User: How does this 70-residue minibinder sit on its target, dihydrofolate reductase from Bacteroidota?

Target: MKLSILAAIDRNYGIGKDNALLWHLPADLRFFKTKTTGHTIIMGRNTFESIGGGKPLPNRTTIILTKNPHYNAPENCKIAHSLQHAIDMCANKDELFICGGAQIYALALPLVHTMYITHVHATLQADTFFPKWNPNEWKKVSETHCDADEKHAYSYTFAEYIKY

Starting design: GETYNDRIERRALKSPTLGFNFTDILADEASKTKSPAERRRIVGHLKRLRKVAPKFGFSKEAEDAIREYQ

Predicted complex (target, then binder):
């Protein structure tokens, strides 16, 4: 089973403020959809509720990570109480995507060998951050630059990193 | 009272990520329902979302659903 992080960050590793993304980048939303469709995704409860309004995204197996033992799973979602519990629930050989928030990324970073990072070319005011990683431990194996346009206020780069 | 979909529609105006994803969720529900009446209600919501939140990006599947089931 492949365990991957999928995240978008600004220049200072910012990912959000007041439980919302710092930007609106339709191309990044489509990248996320393309990458995760047909796969299992893990996210914290706050992220789950903010991105889909309490409903799971279509055509994905969704595992909601929460410490609340009384949280009721929405229809067609699974609940895990630790990252290892979520990983153990995925017995088949699918790719498993870690989709945030910040605490979940921090728990996942020591465990993953692949990161898909969208670098948003901006410095924005954030209150939540992606964990810093050691660049000597990671090889950037691809990147694709995308310009700002009428629907994207910032340029951005889709990057894939593999752990040495 | 205000329905779940009405609340999400209002939130989508302030959260483009939610708006985009919600159009995708509605399109999937429209494709899977066996009820023509429910499908019409879902497509009605998609049409309203397209009118009030043009900035958040509308999924291809949602555009296809409006075209197919209107």
């Amino acid at each position: 089973m492949k365990l991957s992080i999928l995240a978008a960050i600004d220049r200072n590793y910012g990912i959000g403020k007041d439980n919302a993304l710092l930007w609106h980048l339709p191309a990044d939303l489509r990248f996320f959809k393309t990458k995760t469709t047909g796969h299992t995704i893990i996210m914290g409860r706050n992220t789950f509720e903010s991105i889909g309004g309490g409903k799971p995204l279509p055509n994905r197996t969704t595992i909601i990570l929460t410490k609340n033992p009384h949280y009721n799973a929405p229809e067609n979602c699974k609940i895990a109480h630790s990252l290892q519990h979520a990983i153990d629930m995925c017995a088949n050989k699918d790719e498993l995507f870690i989709c945030g928030g910040a605490q979940i990324y921090a728990l996942a970073l020591p465990l993953v060998h692949t990161m898909y990072i969208t670098h948003v070319h901006a410095t924005l005011q954030a209150d939540t951050f992606f964990p810093k990683w050691n660049p000597n431990e990671w090889k950037k194996v691809s990147e694709t630059h995308c310009d700002a346009d009428e629907k994207h206020a910032y340029s951005y780069t889709f990057a894939e990193y593999i752990k040495y | 009272g205000e329905t779940y979909n009405d609340r999400i529609e209002r939130r989508a105006l302030k959260s483009p990520t939610l708006g985009f994803n919600f159009t995708d969720i509605l399109a999937d529900e429209a494709s899977k329902t066996k009820s023509p009446a429910e499908r019409r209600r879902i497509v009605g919501h998609l049409k309203r979302l397209r009118k009030v939140a043009p900035k958040f990006g509308f999924s291809k599947e949602a555009e296809d659903a409006i075209r197919e089931y209107q």

Model: All structures and outcomes here are computed predictions, with no measurement behind them. The binder's second helix supplies most contacts, running from P16 on target H24, past target L29, I51 and L57, to D28 on target P58. Binder D24, E29 and E61 pair with basic target side chains, and the first helix rests on the target loop around G53.

User: Which way does binding move with I8Q in the binder?

Model: Neither way, by prediction. I8, in the first helix, lies against target G53, while the more polar glutamine only grazes it. That small contact appears dispensable here, and the starting design remains the current lead.

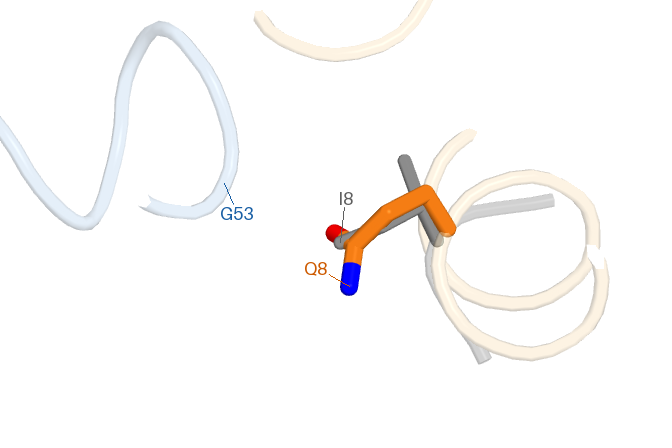
I8Q beside target G53, with the old side chain gray, the new one orange and target residues blue. Here and below, any dashes link polar atoms that lie close in one sampled model; only those that persist from model to model count as bonds in the text.

User: What happens if we go with T17L?

Model: Predicted binding is roughly unchanged. T17, early in the second helix, touches target L21, L29 and I51. Leucine keeps L21 and I51 but loses L29, so a larger nonpolar side chain brings no evident benefit on this hydrophobic patch.

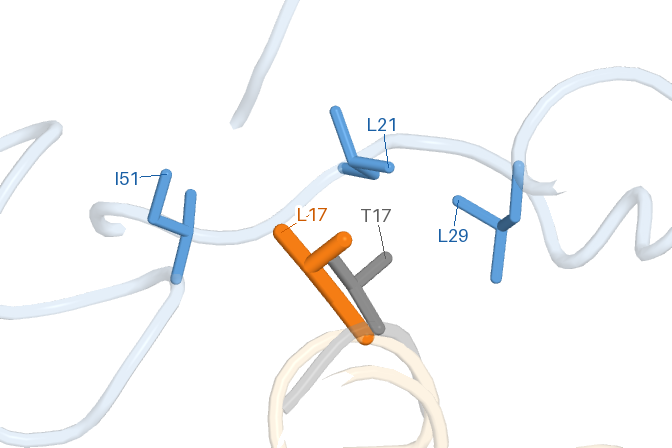
T17L with target L21, L29 and I51.

User: What verdict would you give I25F?

Model: Neutral; modelled binding is flat. From the second helix, I25 meets target G52, K55 and P58, whereas phenylalanine keeps only K55. Binder D28 and F58 gain hydrogen bonds, but binder E29 loses its salt bridge, so gains and losses may cancel.

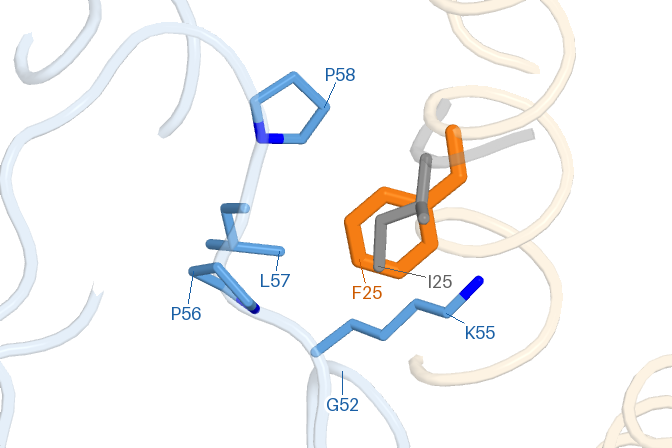
I25F with target G52 and K55 through P58.

User: In which direction does D24K take binding?

Model: Steeply downward, in the prediction. D24, on the second helix, forms salt bridges with target K33 and R60. Lysine puts a positive charge opposite both, making repulsion a likely cause. The variant cannot be placed reliably, so its contacts are unknown.

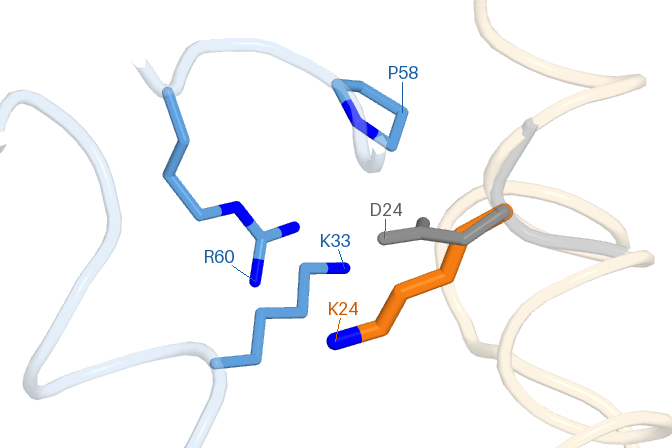
D24K laid onto the earlier design's pose, with target K33, P58 and R60.

User: What does L18I do to binding?

Model: It is predicted to improve it, and this design becomes the current lead. L18, on the second helix, touches target G52; isoleucine, branching closer to the backbone, meets target S50 and G53 instead. Binder Y4 moves its hydrogen bond from the backbone of target G53 to G54, while binder N5 and I8 pick up target K55. The new shape may seat both helices better around this glycine-rich loop.

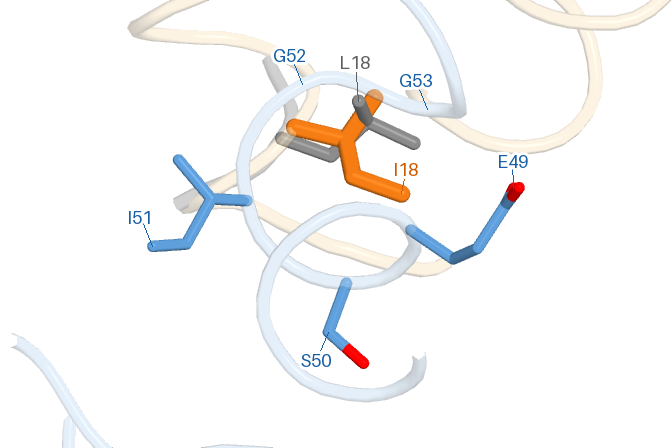
L18I with target E49 through G53.

User: With L18I carried forward, how do you judge F20S?

Model: Very unfavourable; predicted binding falls sharply. The F20 ring projects from the second helix onto target L29 and R30. Serine gives up both and hydrogen-bonds to target K33, as binder N21 now does too. These polar contacts apparently cannot replace the ring's broad packing surface.

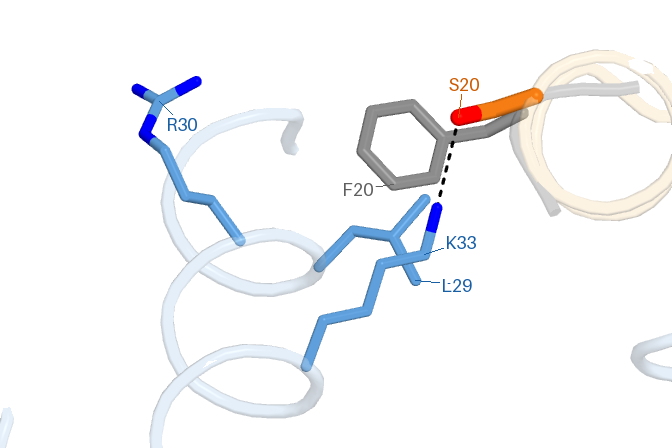
F20S with target L29, R30 and K33.

User: Does D28N move binding up or down?

Model: No shift is predicted. Aspartate and asparagine both rest on target P58 from late in the second helix. They are similar in shape, which suggests this contact does not need the charge.

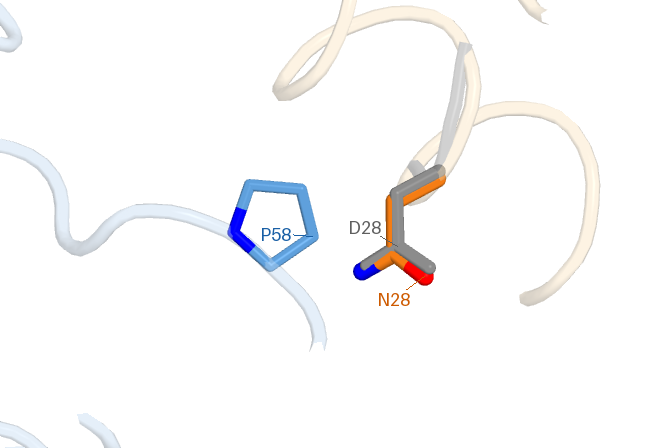
D28N beside target P58.

User: What happens with E29S?

Model: Computed binding gets much weaker. Binder E29, on the second helix, forms a salt bridge with target K55, while the short, neutral serine finds no lasting partner. Binder N5 and I8 also lose that lysine, and Y4 loses its hydrogen bond to target G54. The glutamate may hold the lysine where the first helix can use it.

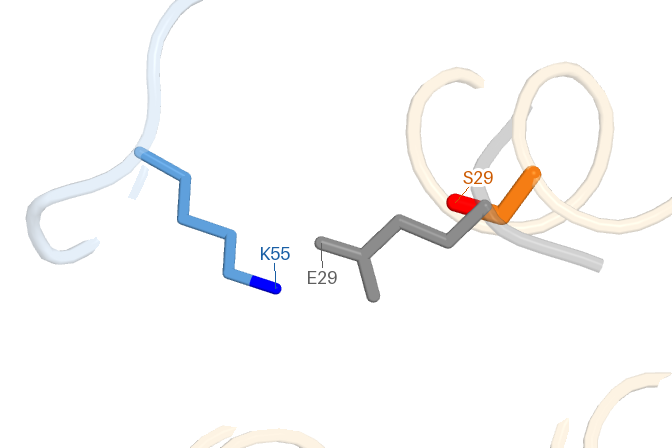
E29S beside target K55.

User: And your verdict on E29Q?

Model: Unfavourable; predicted binding goes down, though less than with serine. Glutamine has glutamate's length without its charge and only brushes target K55. The same first-helix contacts disappear, suggesting that reach alone cannot replace the salt bridge.

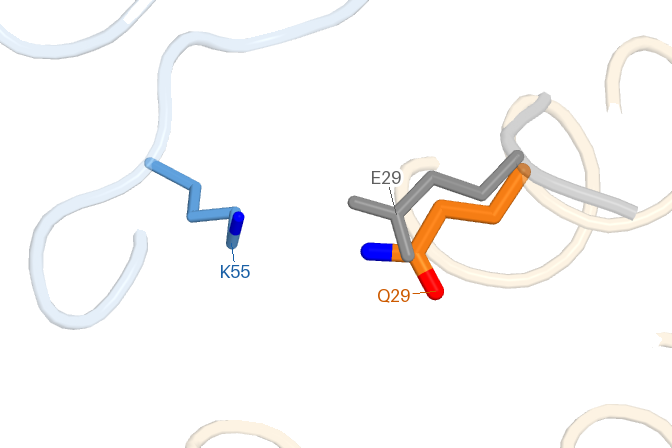
E29Q beside target K55.

User: Which way does P16R send binding?

Model: Far downward, as modelled. Both proline and arginine touch target H24 from the start of the second helix, but with arginine the binder shifts. Its F20 loses target R30, its D24 loses target P58, and its own K55 loses a backbone hydrogen bond to target H24. Compact, rigid proline may set the helix's position in a way that a long, charged side chain cannot.

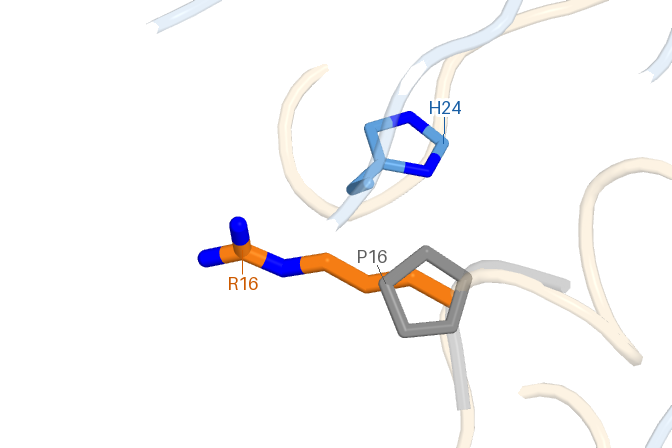
P16R beside target H24.

User: What if we go with N21Y?

Model: Expected binding stays about the same. N21, midway along the second helix, hydrogen-bonds to the backbone of target I51 and touches L57. Tyrosine bonds to the backbone of target L29 instead and lies against L29, F32, I51 and L57. Binder T17 and D24 each lose packing, which may offset the ring's wider reach, and the change is not kept.

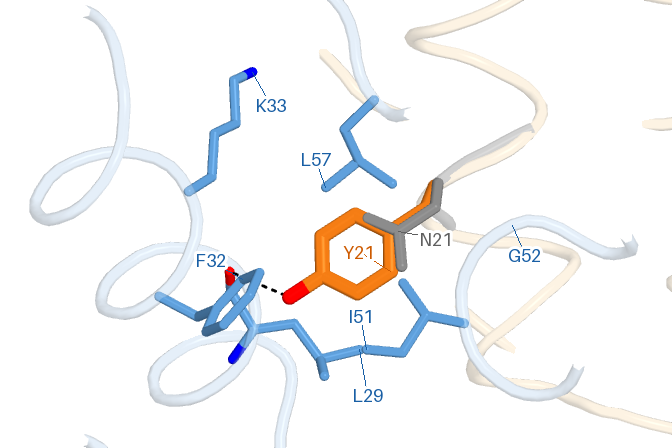
N21Y with target L29, F32, I51 and L57 among its neighbours.

User: How would you rate I8L?

Model: Neutral; predicted binding holds level. In the current lead, I8 touches target G53 and K55, and leucine does likewise. Binder Y4 and I25 trade partners along the target loop, which seems to accommodate either shape.

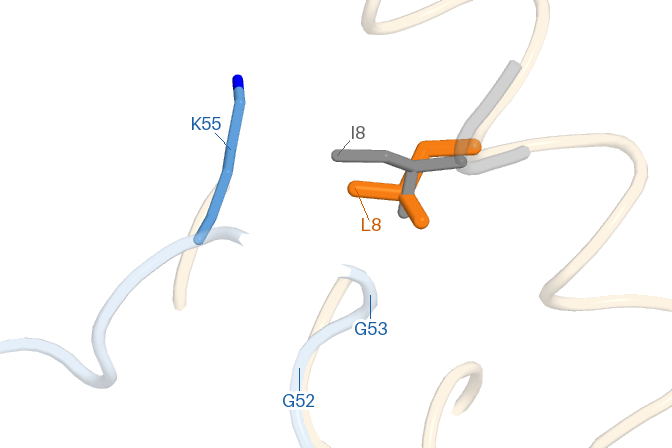
I8L with target G52, G53 and K55.

User: What direction does binding take with N21D?

Model: Sharply downward, by prediction, and no reliable placement emerges. Aspartate resembles asparagine in size but cannot donate a hydrogen bond to the backbone of target I51. It would also bring a charge beside the nonpolar target L57, where shedding water is probably costly.

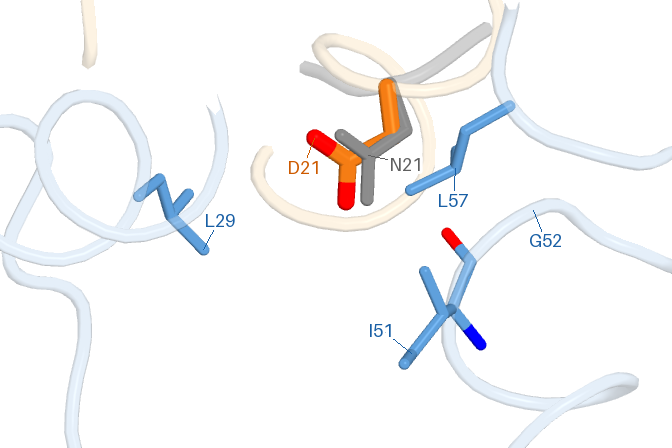
N21D laid onto the earlier design's pose, with target L29, I51, G52 and L57.

User: What becomes of binding with S15N?

Model: Very little changes in the prediction. S15, in the loop before the second helix, only skims target S50, and asparagine skims A20 and S50. The position seems too peripheral for this swap to matter.

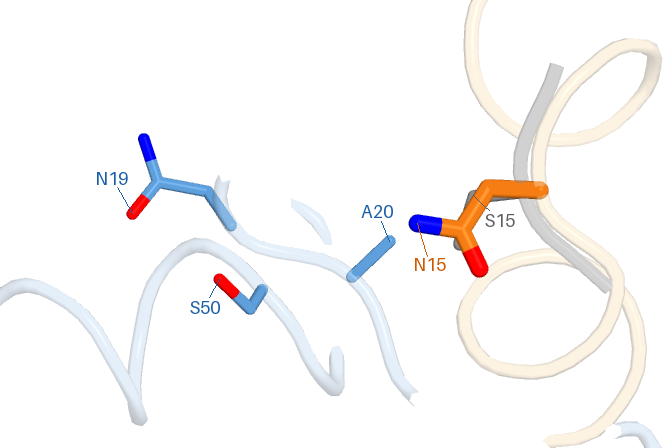
S15N with target N19, A20 and S50.

User: What is the verdict on K60D?

Model: Favourable; predicted binding goes up, making L18I+K60D the current lead. Neither residue at this fourth-helix position holds a target contact, so the effect looks indirect. Binder E61 gains a salt bridge with target R30, and the backbones of binder G57 and P54 gain hydrogen bonds to target R30 and K151, respectively. Some contacts with target G53 and H24 are lost. Replacing a positive charge with a negative one may ease the approach to this basic surface.

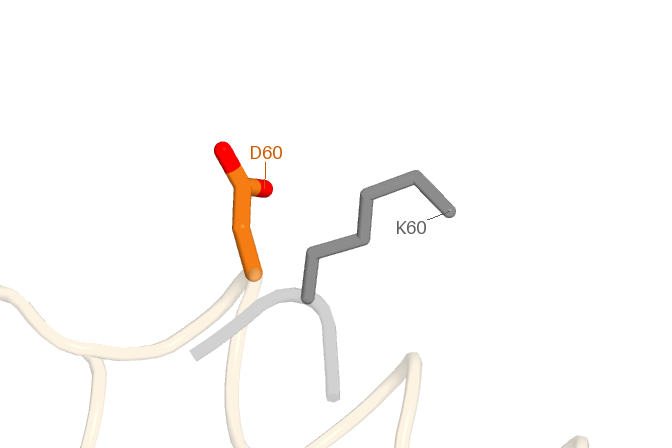
K60D with the old binder laid onto the new pose and no target residue near enough to draw.

User: From L18I+K60D, does T17V raise or lower binding?

Model: Neither, as computed. T17 now touches only target I51, and valine, with a methyl replacing the hydroxyl, adds target L21 and L29. The contacts do not explain why the extra packing brings no gain, and threonine stays.

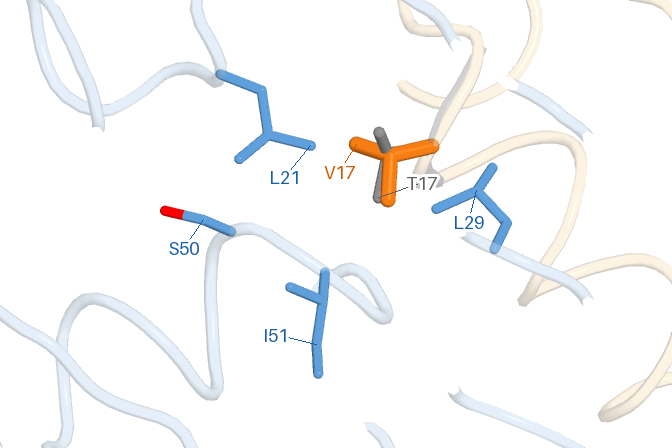
T17V with target L21, L29, S50 and I51.

User: What happens to binding with F20L?

Model: It is predicted to weaken. Leucine keeps target L29 but loses the ring's contact with target R30. The setback is milder than serine's on the earlier lead, consistent with a smaller hydrophobic side chain doing part of phenylalanine's job.

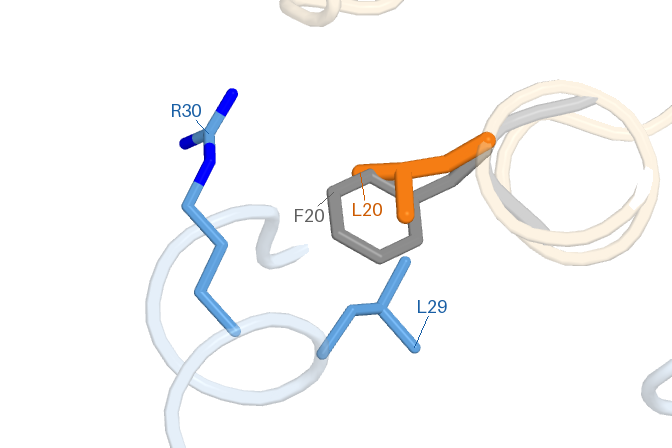
F20L with target L29 and R30.

User: How do you judge N21K?

Model: Strongly unfavourable; modelled binding drops a long way. Lysine still lies against target I51 and L57 but lacks asparagine's hydrogen bond, and binder T17 and I18 lose their packing. Since tyrosine is tolerated and aspartate is not, this largely nonpolar site seems to reject either charge.

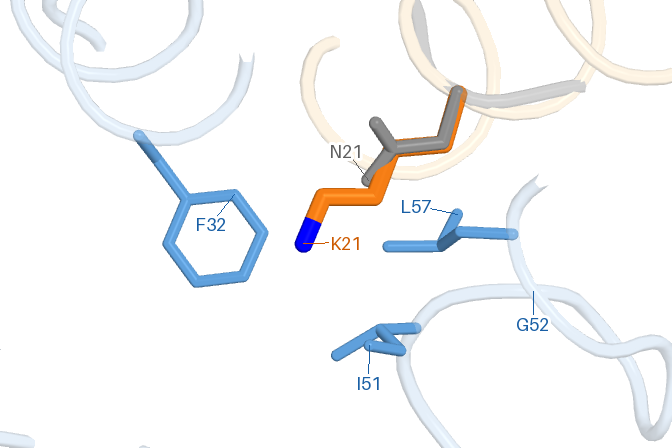
N21K with target F32, I51, G52 and L57.

User: Which design is best overall, and what does this target want from a binder?

Model: The best is L18I+K60D, with a confidently modelled interface and far better predicted binding than the start.

Final design: GETYNDRIERRALKSPTIGFNFTDILADEASKTKSPAERRRIVGHLKRLRKVAPKFGFSDEAEDAIREYQ

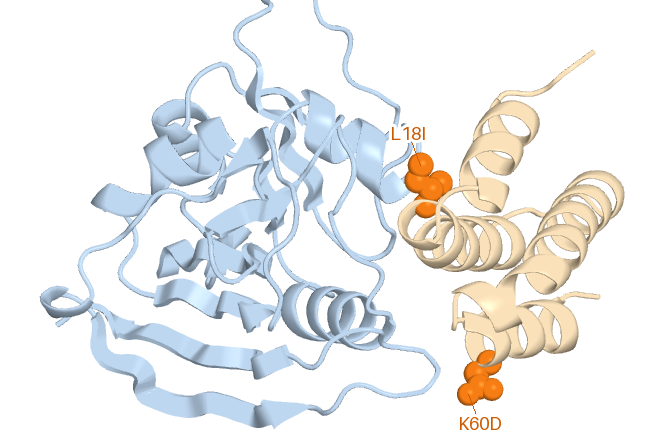
The whole final complex, with the target pale blue, the binder pale orange and the L18I and K60D side chains as orange spheres.

The predictions favour an interface carried by the binder's second helix. Position 20 does best with phenylalanine across target L29 and R30, and position 18 with isoleucine against target S50 and G53. Position 21 suits an uncharged hydrogen-bonding residue, asparagine or tyrosine, and position 16 prefers proline to arginine.

They also favour acidic residues facing the target's basic ones: binder D24 with target K33, binder E29 with target K55, and binder E61 with target R30, apparently helped by binder D60. Binder positions 8, 15, 17, 25 and 28 tolerate the changes tried, without gain. The predictions argue against shrinking the binder's F20, charging its position 21, neutralising its E29, or placing a long basic side chain at its positions 16 or 24.